Mutating a minibinder against the ribonuclease P protein

The target is the ribonuclease P protein component from a Lentimicrobiaceae bacterium.

Target sequence: MGYTFKKDEKLCSKTHIDSLFANGSSDLVYPFRILAMEIDSMEEPHVQVLISVSKRNFKSAVKRNAIKRRIREAYRRNKHMILSAYDNNSDKRLLIAFIYTAKTIVESSYMEQKLILILQRLTDKDVKINR

Starting binder: SMRITKEELKQDIIHLRKEYEKLKTQDPEIAELHKKFFEKFDKLETFEDKKREFLDFQELMYNISKKYILQ

All structures and outcomes here are computed by a model, and none has been verified by measurement.

The first variant combines His15→Met, Asp27→Gln, Ile30→Trp and Leu70→Trp, and scores about level with the starting design. It gives up a hydrogen bond to target Glu107 and a salt bridge to target Arg56, while the tryptophans add packing on the target's Arg56 and Leu50. These changes may cancel out. The start remains the reference, the best design so far, on which each variant is built.

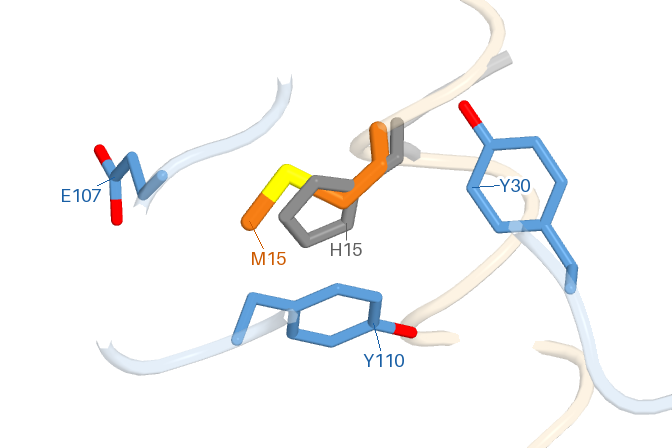
His15→Met, with the old side chain gray, the new one orange, and target Tyr30, Glu107 and Tyr110 blue. Throughout, dashed lines are the polar contacts of just the one model drawn; the text counts only contacts that most of the models share.

Together, Glu19→Leu, Leu55→Ile, Glu59→Arg and Ser65→Val score far below the reference. No reliable pose emerges, so there are no new contacts to inspect. Leucine cannot form Glu19's side-chain hydrogen bonds, and Arg59 could repel target Arg33, but the blame cannot be assigned.

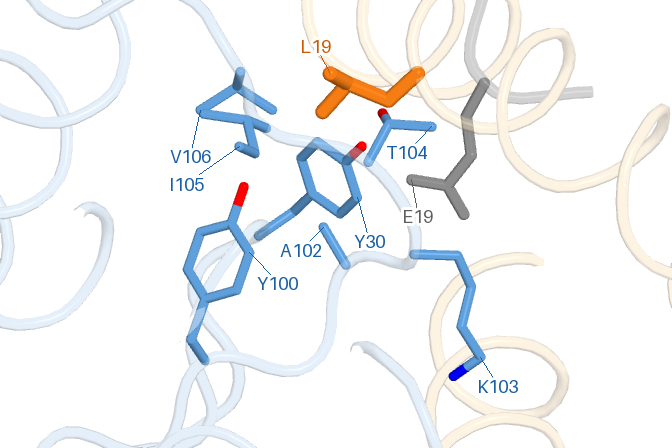
Glu19→Leu, laid onto the earlier design's pose, near target Tyr30, Lys103 and Thr104.

Ser65→Asp is predicted to boost binding. The serine, in the binder's third helix, makes a backbone hydrogen bond to target Ser54. Aspartate instead hydrogen-bonds to target Asn57 and forms a salt bridge with target Lys103, while binder Ile30 gains packing on target Arg56. A side chain that reaches farther into this polar patch probably helps. Asp65 is carried forward.

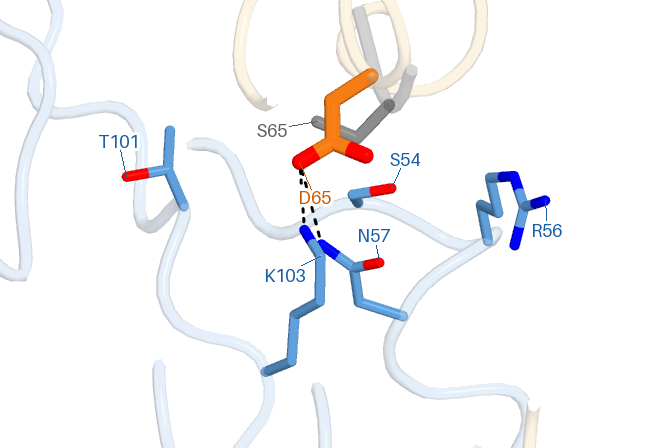
Ser65→Asp among target Ser54, Arg56, Asn57 and Lys103.

The set Ser1→Gln, Arg3→Asn, Arg17→Lys and Ile64→Glu is computed to be neutral and is not kept. Binder position 3 retains its hydrogen bond to target Arg121, which uses the binder's backbone, and positions 1 and 17 have little or no contact. Target Arg56 loses packing and its salt bridge with binder Asp27, at no evident net cost.

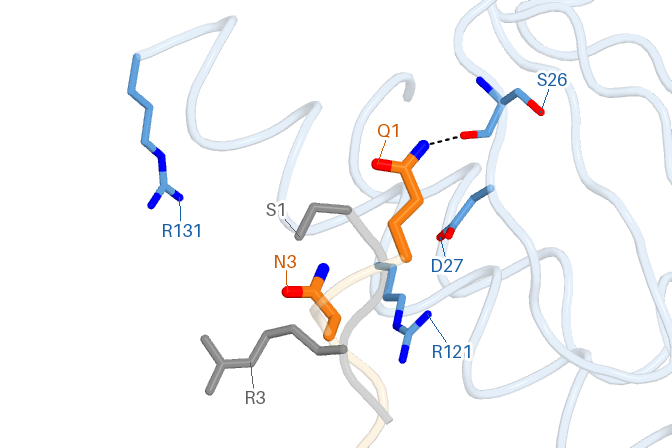
Arg3→Asn and Ser1→Gln with target Ser26, Asp27 and Arg121.

On its own, Ile30→Trp scores about the same as the reference, so isoleucine stays. This second-helix position still rests on target Lys103, but trades packing on target Arg56 for a hydrogen bond to neighboring Asn57. Gains and losses elsewhere seem to balance too.

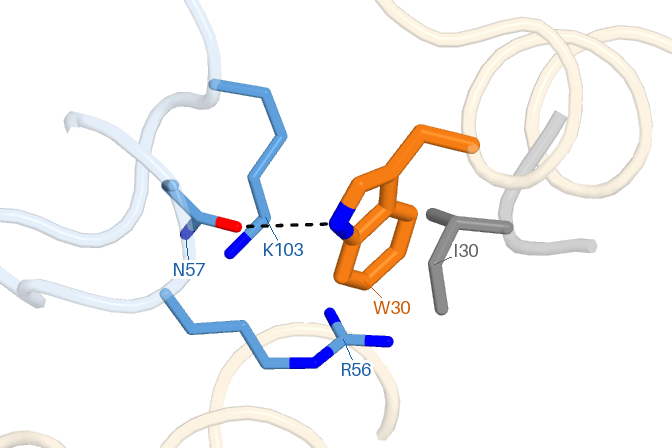
Ile30→Trp beside target Arg56, Asn57 and Lys103.

Gln58→Leu leaves predicted binding essentially unchanged. Glutamine, in the third helix, lies against target Leu28, and leucine reaches target Tyr30 as well. The extra hydrophobic contact brings no clear benefit, and the mutation is set aside.

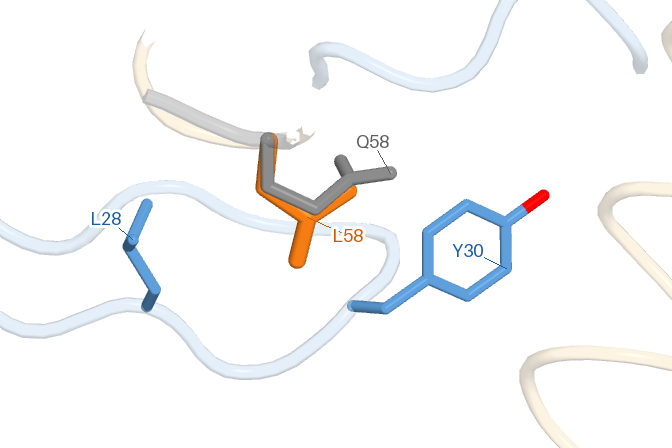
Gln58→Leu with target Leu28 and Tyr30.

Glu59→Pro is computed to be strongly unfavorable. The glutamate forms a salt bridge with target Arg33, whereas the proline variant cannot be placed reliably on the target. Proline removes the charge and lacks the backbone NH that a helix uses for hydrogen bonding, so either the lost bridge or a distorted third helix could be responsible.

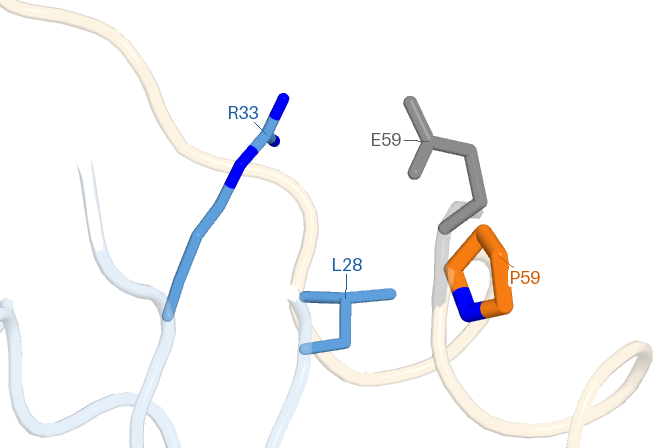
Glu59→Pro near target Leu28 and Arg33.

A variant with Leu16→Lys, Gln58→Lys, Tyr62→Phe and Ile69→Phe scores far below the reference. The binder adopts a different pose: its position 58 moves from target Leu28 to Asn23, and position 62 from target Arg33 to Asp18, Phe21 and Ala22. Phe69 touches more of the target than isoleucine does, so added contact alone is no guarantee. The lysines may be poorly suited to the surface around target Leu28 and Tyr30, though neither is tested alone.

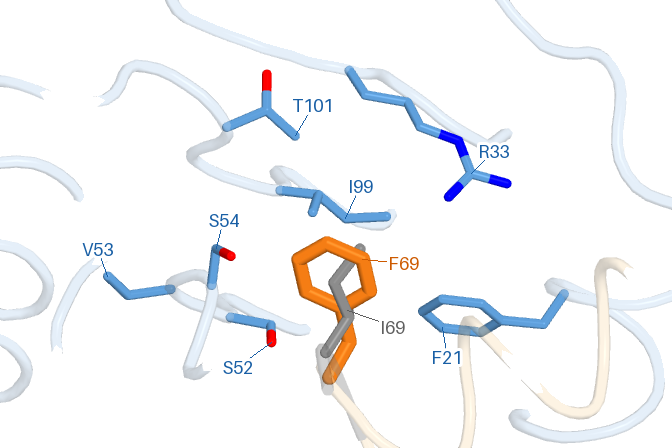
Ile69→Phe among target Phe21, Ser52, Ile99 and Thr101.

Glu19→Val is predicted to diminish binding sharply. From the first helix, glutamate hydrogen-bonds to target Tyr30 and the backbone of target Lys103, and leans on Lys103 and Thr104. Valine keeps only the packing on Lys103, and binder Gln11 and Asp12 also lose contacts with target Tyr110. The site appears to need a long, polar side chain that accepts hydrogen bonds.

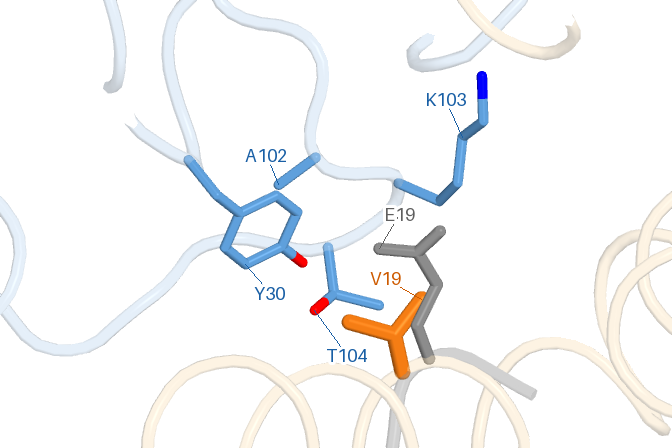
Glu19→Val with target Tyr30, Ala102, Lys103 and Thr104.

One helical turn away, His15→Phe scores below the reference. Phenylalanine preserves the packing on target Tyr30, Val106 and Tyr110, but cannot hydrogen-bond to target Glu107. Binder Lys18 also loses its salt bridge to that glutamate, and binder Glu19 its hydrogen bond to target Tyr30. The larger ring may be unsettling its polar neighbors.

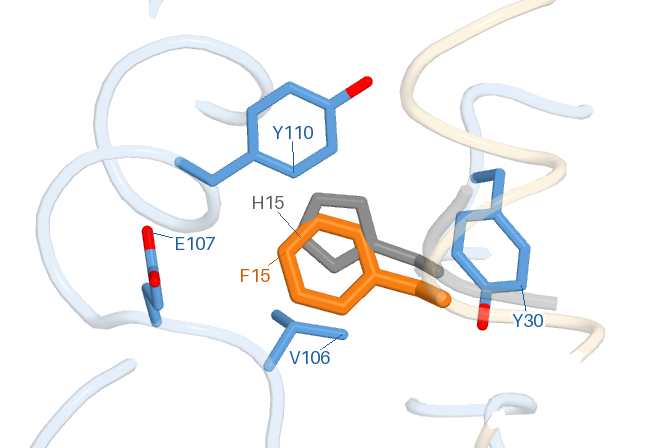
His15→Phe among target Tyr30, Val106, Glu107 and Tyr110.

Leu55→Phe is computed to be favorable. Leucine at this third-helix position only grazes target Leu28, while phenylalanine settles against it, plausibly because the ring spans the gap to this hydrophobic strand residue. Nearby, binder Leu16 replaces binder Phe54 in contacting target Tyr30. Phe55 joins Asp65 in the reference.

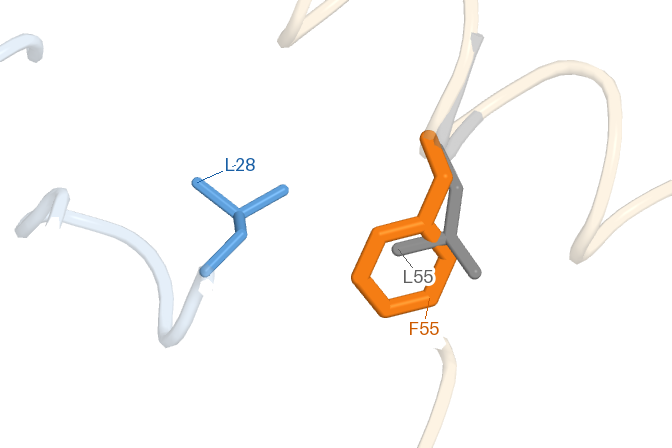
Leu55→Phe beside target Leu28.

At the same position, Phe55→Ile scores below the new reference. Contact with target Leu28 becomes marginal again, and binder Leu16 and Phe54 swap roles back. Isoleucine is hydrophobic too, which suggests that reach and shape are what count. Phenylalanine stays.

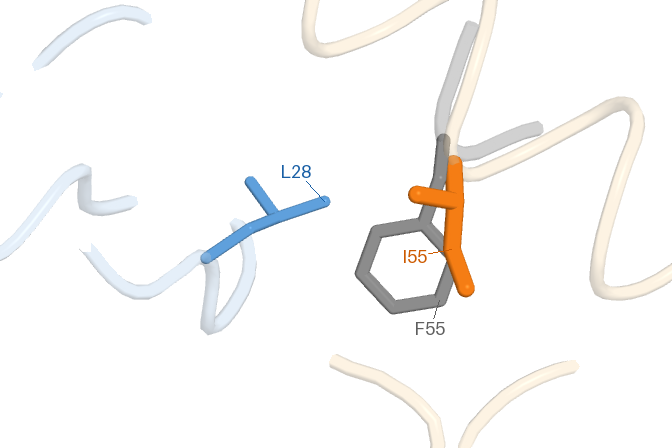
Phe55→Ile beside target Leu28.

Gln58→Leu, now in the presence of Phe55, again scores level with the reference. As before, leucine adds target Tyr30 to the existing contact with target Leu28, and it is not adopted.

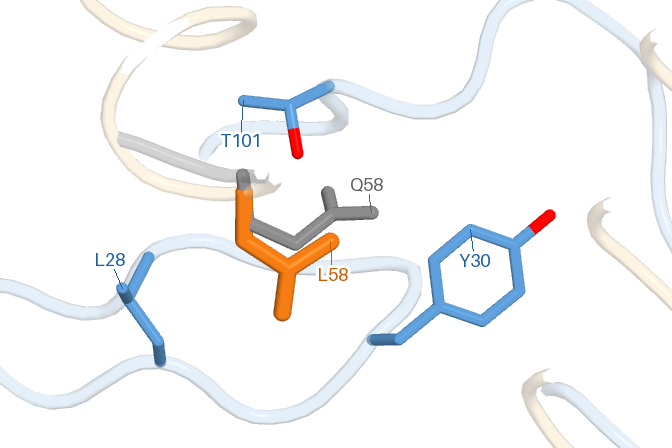
Gln58→Leu with target Leu28, Tyr30 and Thr101.

Combining His34→Phe, Phe54→Tyr, Gln58→Leu and Lys67→Pro is predicted to boost binding. Phe34, in the second helix, rests on target Lys103 just as histidine does, and Leu58 spans target Leu28 and Tyr30. Tyr54 only brushes the target, and Pro67, in the final loop, makes no lasting contact. Elsewhere, target Thr104 gains hydrogen bonds from binder Glu19 and packing from binder Leu23, hinting at a subtly improved fit. No single mutation can take the credit, and all four enter the reference.

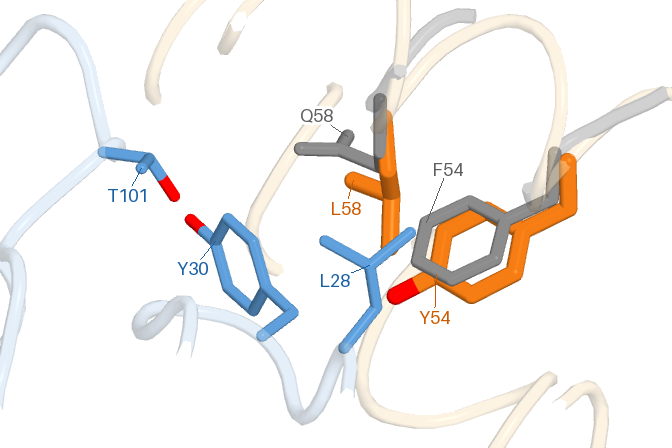
Gln58→Leu and Phe54→Tyr near target Leu28, Tyr30 and Thr101.

Asp12→Gln scores far below this reference. The first-helix aspartate forms a salt bridge with target Lys114 and hydrogen-bonds to target Tyr110 through both side chain and backbone. Glutamine keeps the side-chain bond and the packing on target Tyr30, but loses the bridge and the backbone bond. Binder Glu19 also loses its bonds to target Thr104. A short, charged side chain probably helps seat this helix.

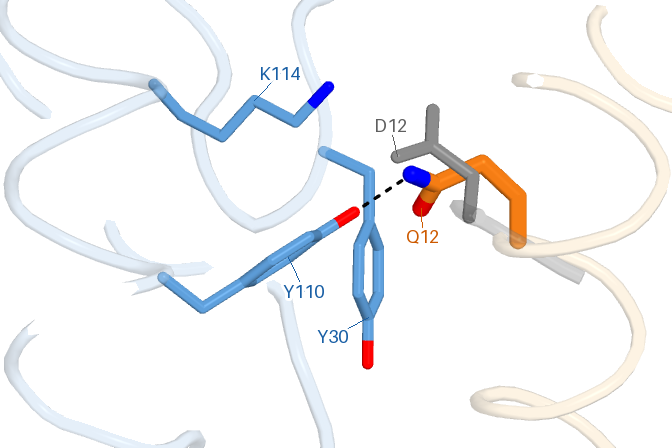
Asp12→Gln with target Tyr30, Tyr110 and Lys114.

The charge reversal Asp65→Arg is computed to be neutral. The salt bridge to target Lys103 disappears, but arginine lies along target Arg56 and Asn57 and makes a backbone hydrogen bond to target Ser54. Negative charge therefore seems dispensable here if other contacts take its place. The reference keeps Asp65.

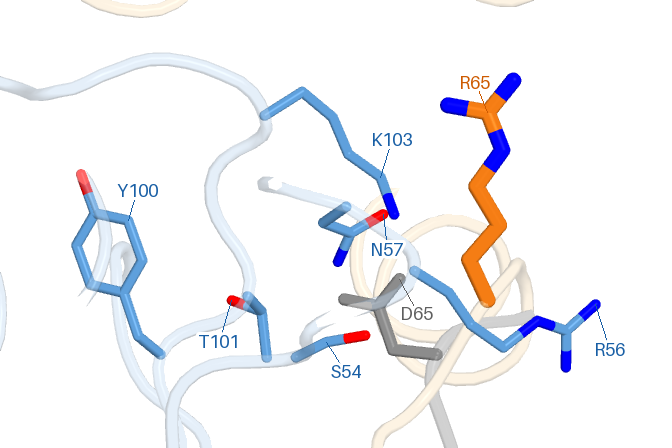
Asp65→Arg among target Ser54, Arg56, Asn57 and Lys103.

With Leu70→Arg, predicted binding holds steady. This residue in the binder's tail still touches target Phe21, and exchanges packing on target Ile17 for a salt bridge to target Asp18. The trade appears even, and leucine is retained.

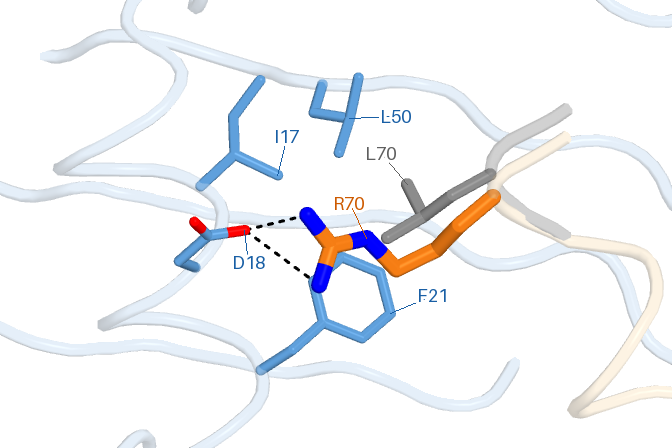
Leu70→Arg near target Ile17, Asp18 and Phe21.

Lys22→Glu, Phe55→Lys, Met61→Glu and Tyr68→Lys together are computed to be highly unfavorable. Glu22 still touches target Thr104, but Lys55 scarcely reaches target Leu28, and Glu61 loses methionine's backbone hydrogen bond to target Lys103. Lys68 gives up both the backbone pairing with target Lys55 and the packing on target Arg56. Losing Phe55 likely contributes, given the earlier single mutations there, but the shares are unknown.

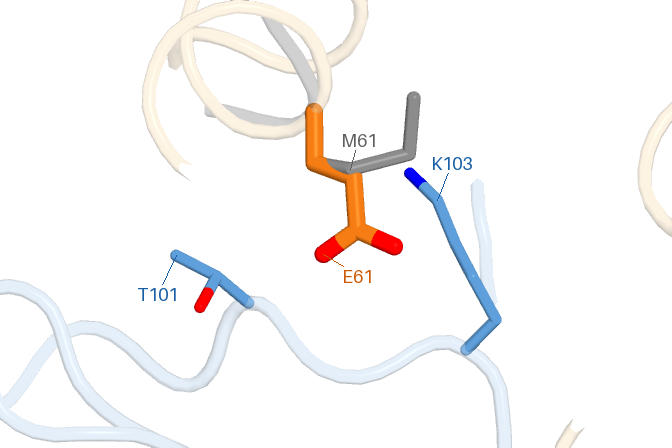
Met61→Glu beside target Thr101 and Lys103.

Tyr62→Phe scores on a par with the reference and is not kept. Either ring sits against target Arg33, Ile99 and Thr101, suggesting that the hydroxyl adds little at this third-helix position.

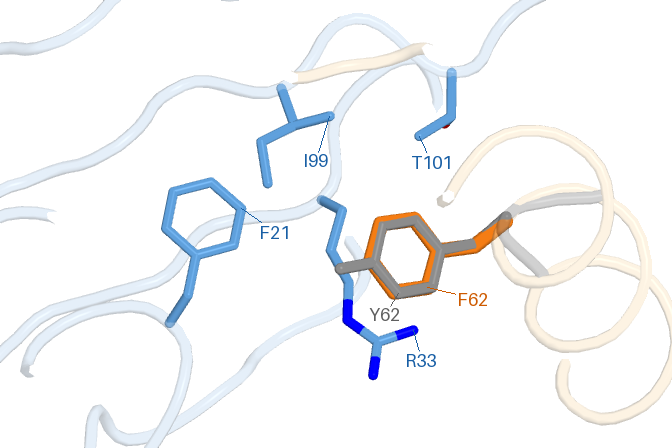
Tyr62→Phe among target Phe21, Arg33, Ile99 and Thr101.

The best design overall carries His34→Phe, Phe54→Tyr, Leu55→Phe, Gln58→Leu, Ser65→Asp and Lys67→Pro. It scores far above the start, and its interface is predicted with confidence.

Final binder: SMRITKEELKQDIIHLRKEYEKLKTQDPEIAELFKKFFEKFDKLETFEDKKREYFDFLELMYNIDKPYILQ

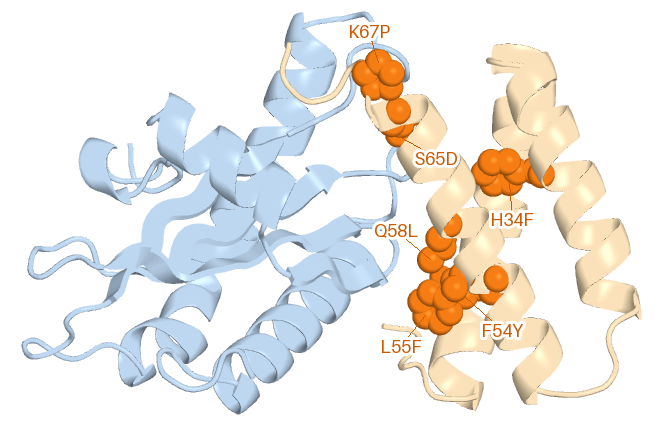
The final complex, with the target pale blue, the binder pale orange and the side chains that differ from the start as orange spheres.

The predictions favor a binder whose first helix is held by two acidic residues: Asp12 facing target Tyr110 and Lys114, and Glu19 hydrogen-bonding to target Tyr30 and the loop at Lys103 and Thr104. On the third helix, they favor a large aromatic at 55 against target Leu28, and a side chain at 65 that reaches target Asn57, whether aspartate or arginine. Binder Glu59 and a ring at 62, tyrosine or phenylalanine, meet target Arg33. The binder's Phe34, Tyr54, Leu58 and Pro67 are supported only as a group, while its positions 30 and 70 tolerate the alternatives tried.

The predictions argue against replacing the acids at binder positions 12 and 19 with neutral residues, putting phenylalanine at 15, shrinking the side chain at 55, or placing proline at 59 within the helix. More tentatively, since the evidence comes from combined mutations, they also disfavor lysines facing the target's Leu28 and Tyr30.